# Substitutions in a minibinder against a bacterial HMA domain

The target is a bacterial protein containing an HMA (heavy-metal-associated) domain.

Target sequence: MADAYKVDGMTCGGCARSVSNAIIKAAPDAAVTVDLATGTVLVDGGIPAELVRQAVETAGFDFGGVAG

Starting binder, 93 residues: SISPRELADWIIRAIEGSEDFEEVVEIVDEYEAMGRKSGYKSFLLAIVNLVMDDEDVREAQKHIKRFSEKELREVAERVIKEVKELRRRRANQ

Predicted structure:
Amino acid sequence: MADAYKVDGMTCGGCARSVSNAIIKAAPDAAVTVDLATGTVLVDGGIPAELVRQAVETAGFDFGGVAG
Amino acid sequence: SISPRELADWIIRAIEGSEDFEEVVEIVDEYEAMGRKSGYKSFLLAIVNLVMDDEDVREAQKHIKRFSEKELREVAERVIKEVKELRRRRANQ
Repeated sequence: MADAYKVDGMTCGGCARSVSNAIIKAAPDAAVTVDLATGTVLVDGGIPAELVRQAVETAGFDFGGVAG
Repeated sequence: SISPRELADWIIRAIEGSEDFEEVVEIVDEYEAMGRKSGYKSFLLAIVNLVMDDEDVREAQKHIKRFSEKELREVAERVIKEVKELRRRRANQ
């Protein structure tokens, strides 16, 4: 079941890759999809929200919490 | 602590030494195509995350997060200028 998160500050494909790579580094089995238009990051694989938050902030972006 | 000019020079040297120049160019082109003069932090984060080692990324991020919007603009504009110059030189080879 995929979980959706808001991430502020992503303005380009490079930003999306930075966030995705940080999440996969923390959880190698995760599947990550980024929607730049909405600033939404979908993470599949049952990854704890706190791990996602830490990965996002390690990439330098602002974690906006659980979407929806 | 480093100045905006020093951070820009560091980023530029990282770009010059990286294997990722074409992706750097894509990031620059996308940022300019959006026409925004804000969002410099996001732009700089994307660049440093791509071209620097993990230890250097952490240090560069500290400066990017501490700088004012004016300082971030100074860094970003210098980086963009130098990437375009590098692109021009490489395109002429």

The target site comprises a loop carrying G9, T11 and C12, the following helix with G13, G14, C15, R17, S18 and K25, and a second stretch around A59, G60 and F61. The binder meets it with helices 2, 3 and 4. All structures and binding effects here are computed, and none is measured experimentally.

Each candidate modifies the working design, the best so far, which is initially the starting binder.

## E23R/E30D

In binder helix 2, E23 forms a salt bridge with target R17, while E30 touches target C12 and hydrogen-bonds to the G13 backbone. Predicted binding is weaker with these substitutions. No reliable pose emerges; arginine may repel R17, and the shorter aspartate may fall short of the backbone.

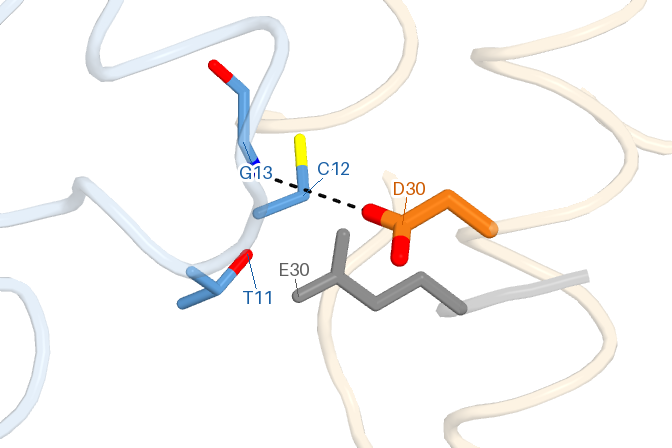
E30D near target T11, C12 and G13, with the old side chain gray, the new one orange and target residues blue. Each close-up shows one of several predicted models, with close polar atoms joined by dashes; the discussion ignores those that don't recur across predictions.

## E23Q/S42W/L45V

Binder E23 pairs with target R17. In helix 3, S42 hydrogen-bonds to target G9 and T11, and L45 rests against target G60 and F61. The candidate ranks worse. Its placement is uncertain, perhaps because tryptophan cannot fit where serine meets the loop.

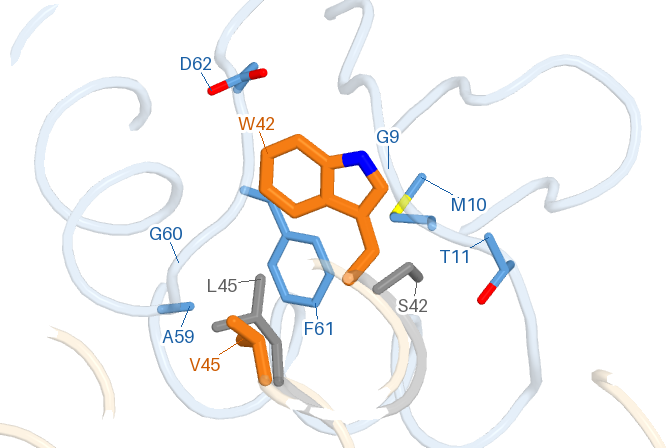
S42W/L45V beside target G9, T11, G60 and F61.

## I27E/M34E

Glutamates replace two nonpolar residues of binder helix 2: I27, against target G14, and M34, against target T11. Computed binding goes down. The model finds no convincing complex, possibly reflecting the cost of stripping water from two acids.

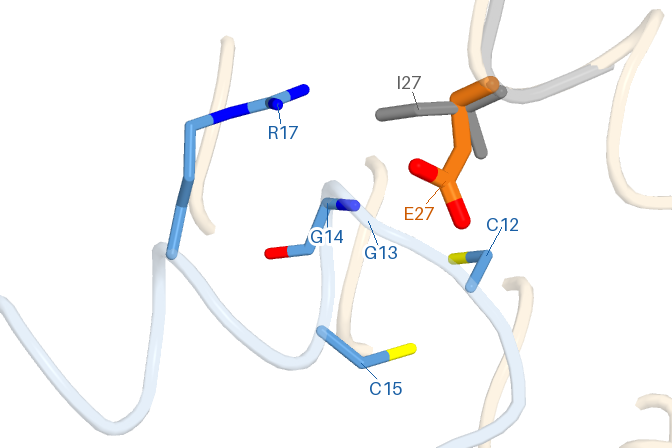
I27E, overlaid on the earlier pose, near target G14 and R17.

## E30Y/A46W

Binder E30 contacts target C12 and G13, and A46 in helix 3 nestles against target G14 and C15. By the model, this candidate is less likely to bind. It has no dependable pose, and tryptophan probably overfills the alanine's space.

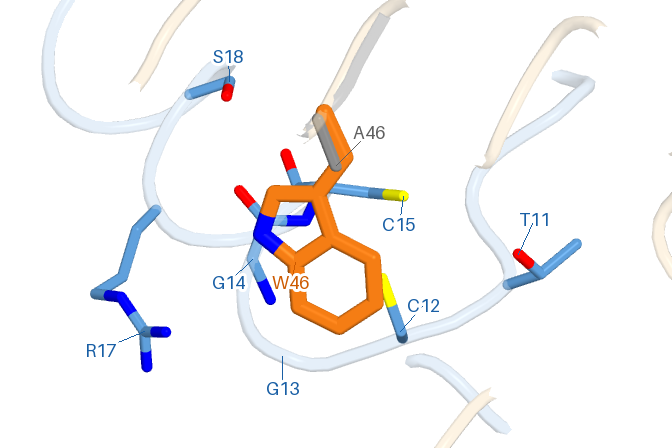
A46W, overlaid on the earlier pose, beside target G14, C15 and S18.

## D54E/K65H

In binder helix 4, D54 forms a salt bridge with target K25, and K65 lies against target G60. The pair ranks worse. No clear binding mode explains why, though glutamate keeps the charge, so its length or the loss of lysine may matter.

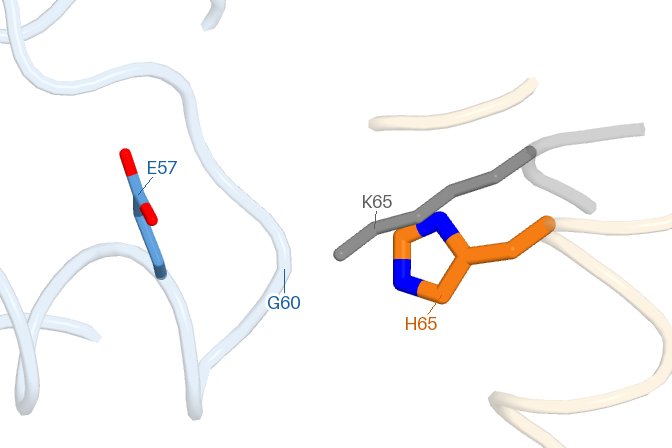
K65H near target E57 and G60.

## E30N/S42W

Both original residues hydrogen-bond to target backbone, binder E30 at G13 and binder S42 at G9 and T11. Predicted affinity decreases. The complex is poorly defined, again consistent with tryptophan crowding the loop, although E30N may contribute.

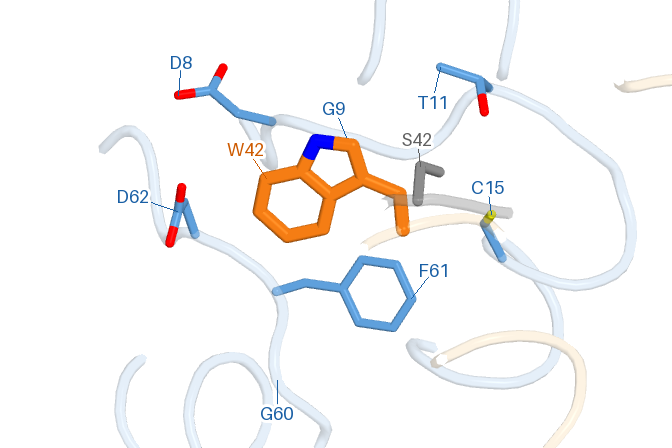
S42W among target G9, T11, C15 and F61.

## A46V/D54L/K65F

Binder A46 touches target G14 and C15, while binder D54 and K65 meet target K25 and G60, respectively. The substitutions weaken predicted binding. No trustworthy pose results; leucine cannot form the salt bridge, and branched valine may crowd the target helix.

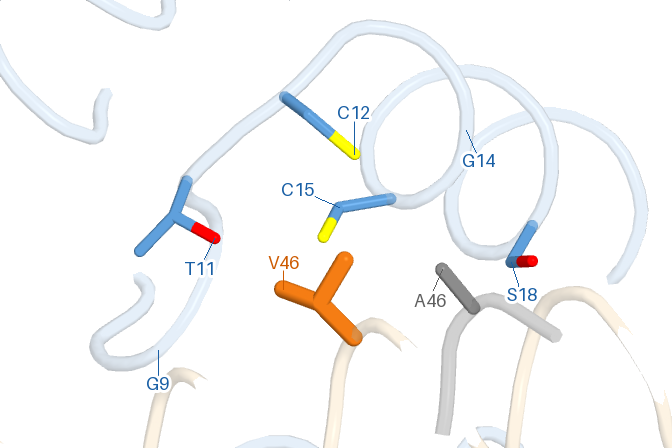
A46V facing target G14, C15 and S18.

## E30Y/L45I

Binder E30 sits at target C12 and G13, and binder L45 at target G60 and F61. The candidate ranks about the same and is not kept. The pose differs, however: binder Y30 contacts target A27, G46, I47, P48 and L51, and binder I45 grazes target Q54. The tie therefore says little about tolerance at the original site.

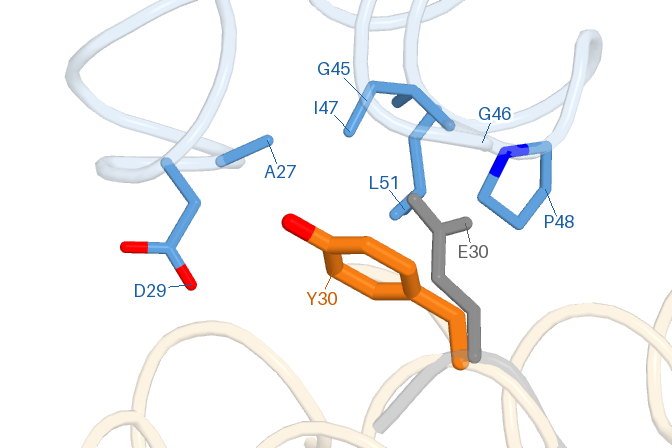
E30Y near target A27, I47, P48 and L51, with the old binder overlaid on the new pose.

## I27T/G39A/Q61I

Binder I27 touches target G14, the binder's loop residue G39 has no stable contact, and Q61 in helix 4 hydrogen-bonds to the target T58 backbone. Predicted binding is stronger, and this becomes the working design.

Binder T27 now hydrogen-bonds to target R17, A39 meets target T11, and I61 covers target A59 and G60. Binder N49 gains packing against target A59, and K65 adds a hydrogen bond to the target G60 backbone and a salt bridge with D62. Binder E30 loses its bond to target G13. A closer fit around target A59 and G60 may explain the gain, but no substitution is isolated.

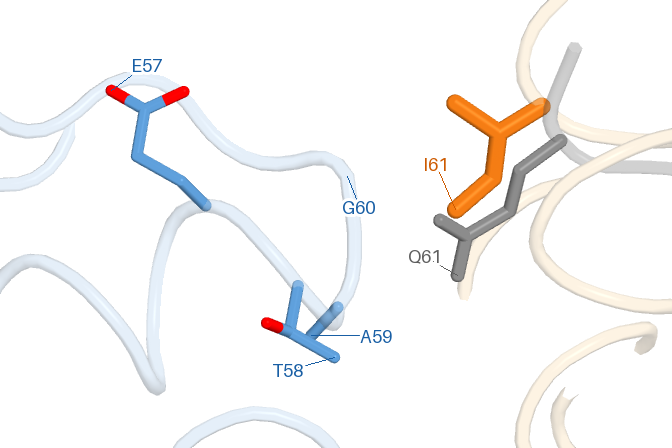
Q61I beside target T58, A59 and G60.

## E30D/A46G

Binder E30 now bonds to the target G14 backbone and pairs with R17, while binder A46 still rests on target G14 and C15. Computed binding drops sharply. The pose becomes unreliable; shortening both side chains may forfeit their contacts, and glycine may loosen helix 3.

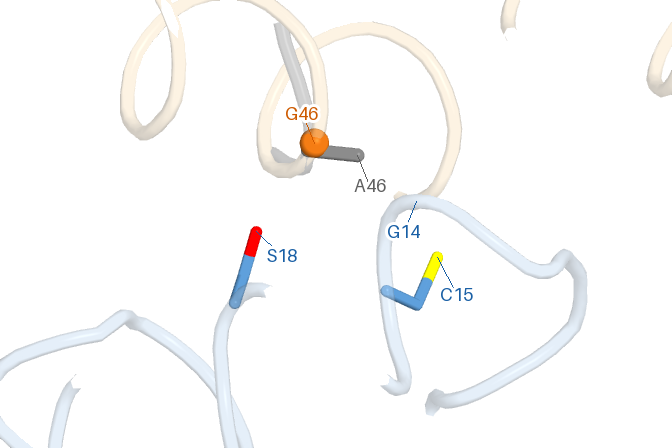
A46G opposite target G14, C15 and S18.

## Y31E/R36I/K65A

Binder Y31 has no lasting target contact, R36 brushes target T11, and K65 engages target G60 and D62. This candidate ranks far worse. It cannot be placed with confidence. Losing lysine's polar contacts is a plausible cause, though Y31E could also disturb the binder's fold.

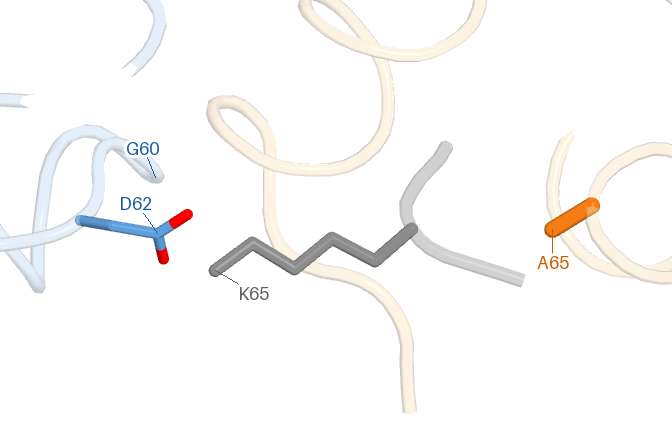
K65A, overlaid on the earlier pose, near target G60 and D62.

## E23N/L50D

Binder E23 only skims target R17 at this stage, and L50 in helix 3 makes no consistent contact. Predicted affinity increases, so both substitutions carry forward.

Binder N23 lies against target R17, and D50 forms a salt bridge with it. Binder E30 gives up its own bridge to that arginine and regains the target G13 backbone. The new acid may free E30 for the start of the target helix, where exposed backbone NH groups suit a carboxylate.

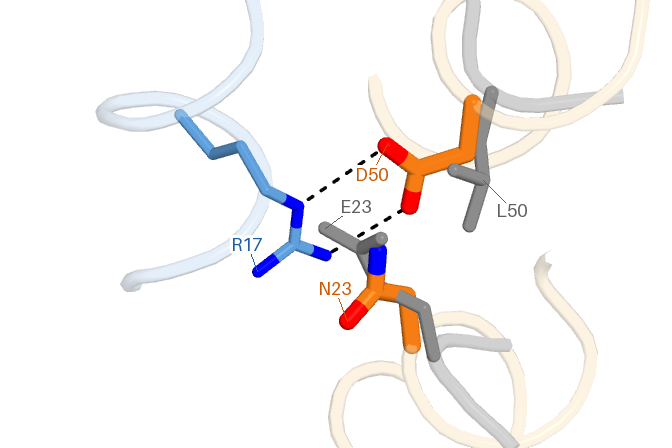
E23N/L50D around target R17.

## S42D/I61E

Binder S42 bonds to the target G9 backbone and touches T11, while binder I61 covers target A59 and G60. The model rates this candidate much less likely to bind. No credible pose remains, perhaps because both acids press against uncharged surfaces.

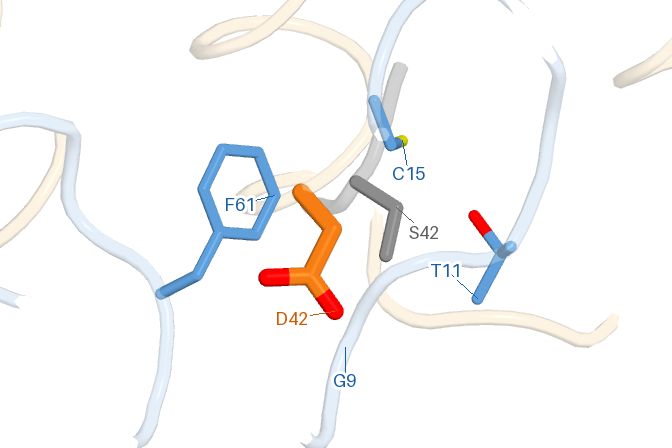
S42D near target G9, T11, C15 and F61.

## E59R/H63Y/R78M

Binder E59 and H63 in helix 4 and R78 in helix 5 lack regular contact with the target. Computed binding is essentially unchanged, and the working design stays. The replacements make no steady contacts either, which probably explains the tolerance.

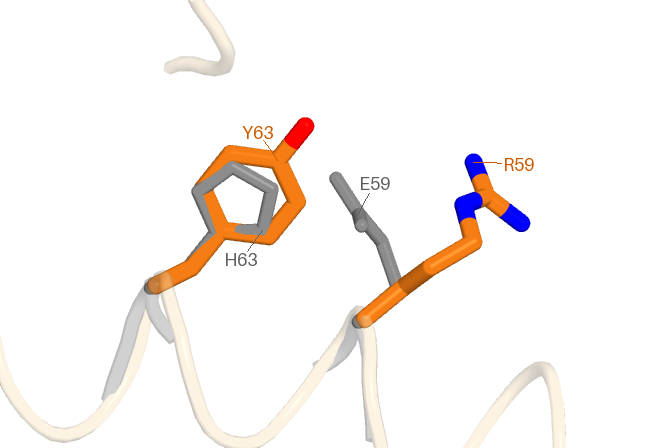
E59R/H63Y, with no target residue near enough to draw.

## A39T/L45H

Binder A39 lightly touches target T11, and L45 sits against target G60 and F61. Predicted binding is far weaker. The binder's position is unresolved; polar histidine may suit this nonpolar patch poorly, and threonine may crowd the loop.

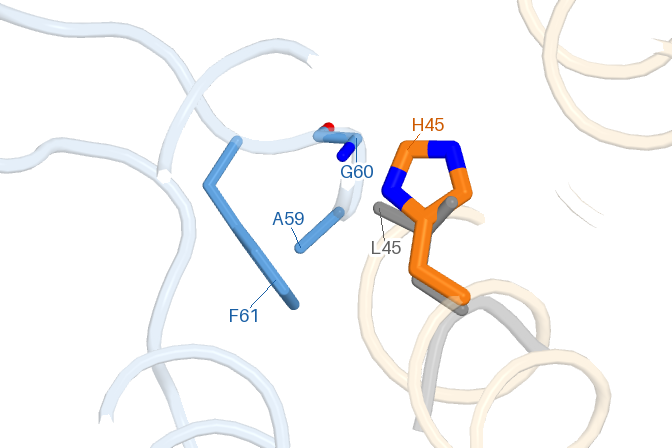
L45H beside target A59, G60 and F61.

## I15V/Y31F

Neither I15 in binder helix 1 nor Y31 in helix 2 contacts the target consistently. The candidate ranks better and becomes the working design. Binder V15 and F31 gain no steady target contacts, so the interface does not explain the result; altered packing within the binder is one possibility.

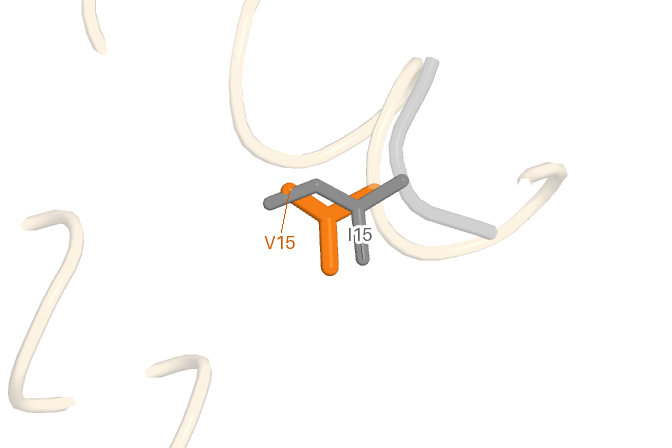
I15V, with no target residue within drawing range.

## E30I/A46L/D54P

Binder E30 meets target C12 and G13, A46 fits against target G14 and C15, and D54 pairs with target K25. Predicted affinity decreases greatly. The model settles on no firm pose. Isoleucine and proline cannot make the old polar contacts, leucine is probably too large, and proline may distort helix 4.

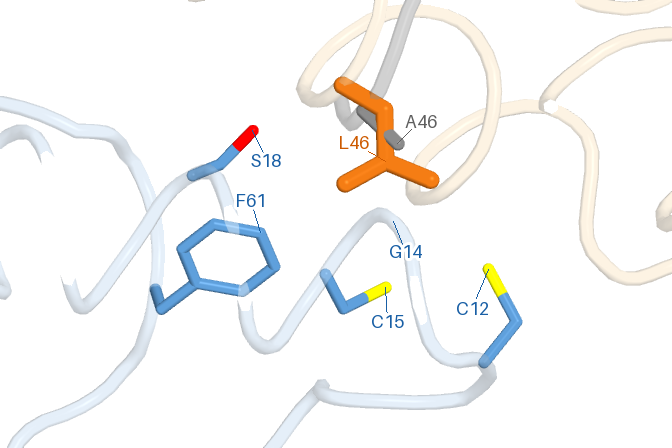
A46L near target G14, C15, S18 and F61.

## Final design: I15V/E23N/I27T/Y31F/G39A/L50D/Q61I

The best design combines I27T/G39A/Q61I, E23N/L50D and I15V/Y31F. It ranks far better than the starting binder, and its interface is confidently predicted.

Final sequence: SISPRELADWIIRAVEGSEDFENVVETVDEFEAMGRKSAYKSFLLAIVNDVMDDEDVREAIKHIKRFSEKELREVAERVIKEVKELRRRRANQ

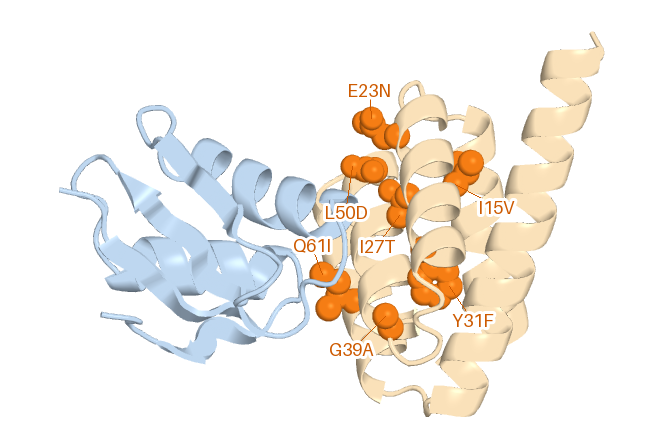
The final complex, with the target pale blue, the binder pale orange and side chains that differ from the start as orange spheres.

## What this target wants from a binder

Because substitutions always come in groups here, preferences at single positions are inferences. Against the target's G9 to C15 stretch, the predictions favor small binder residues: alanine at 39 and 46, and a hydrogen-bonding serine at 42. Over target A59, G60 and F61, they favor the binder's nonpolar L45 and I61, with N49 bonding to backbone.

Around this center, the favored binder is polar. N23, T27 and D50 surround target R17, E30 reaches the target G13 backbone, D54 pairs with target K25, and K65 pairs with target D62.

The predictions argue against bulk or negative charge at binder position 42, replacing alanine at 46, polar residues at 45, and acids at 27, 34 or 61. They also disfavor combinations that shorten E30 or remove the salt bridges of D54 and K65.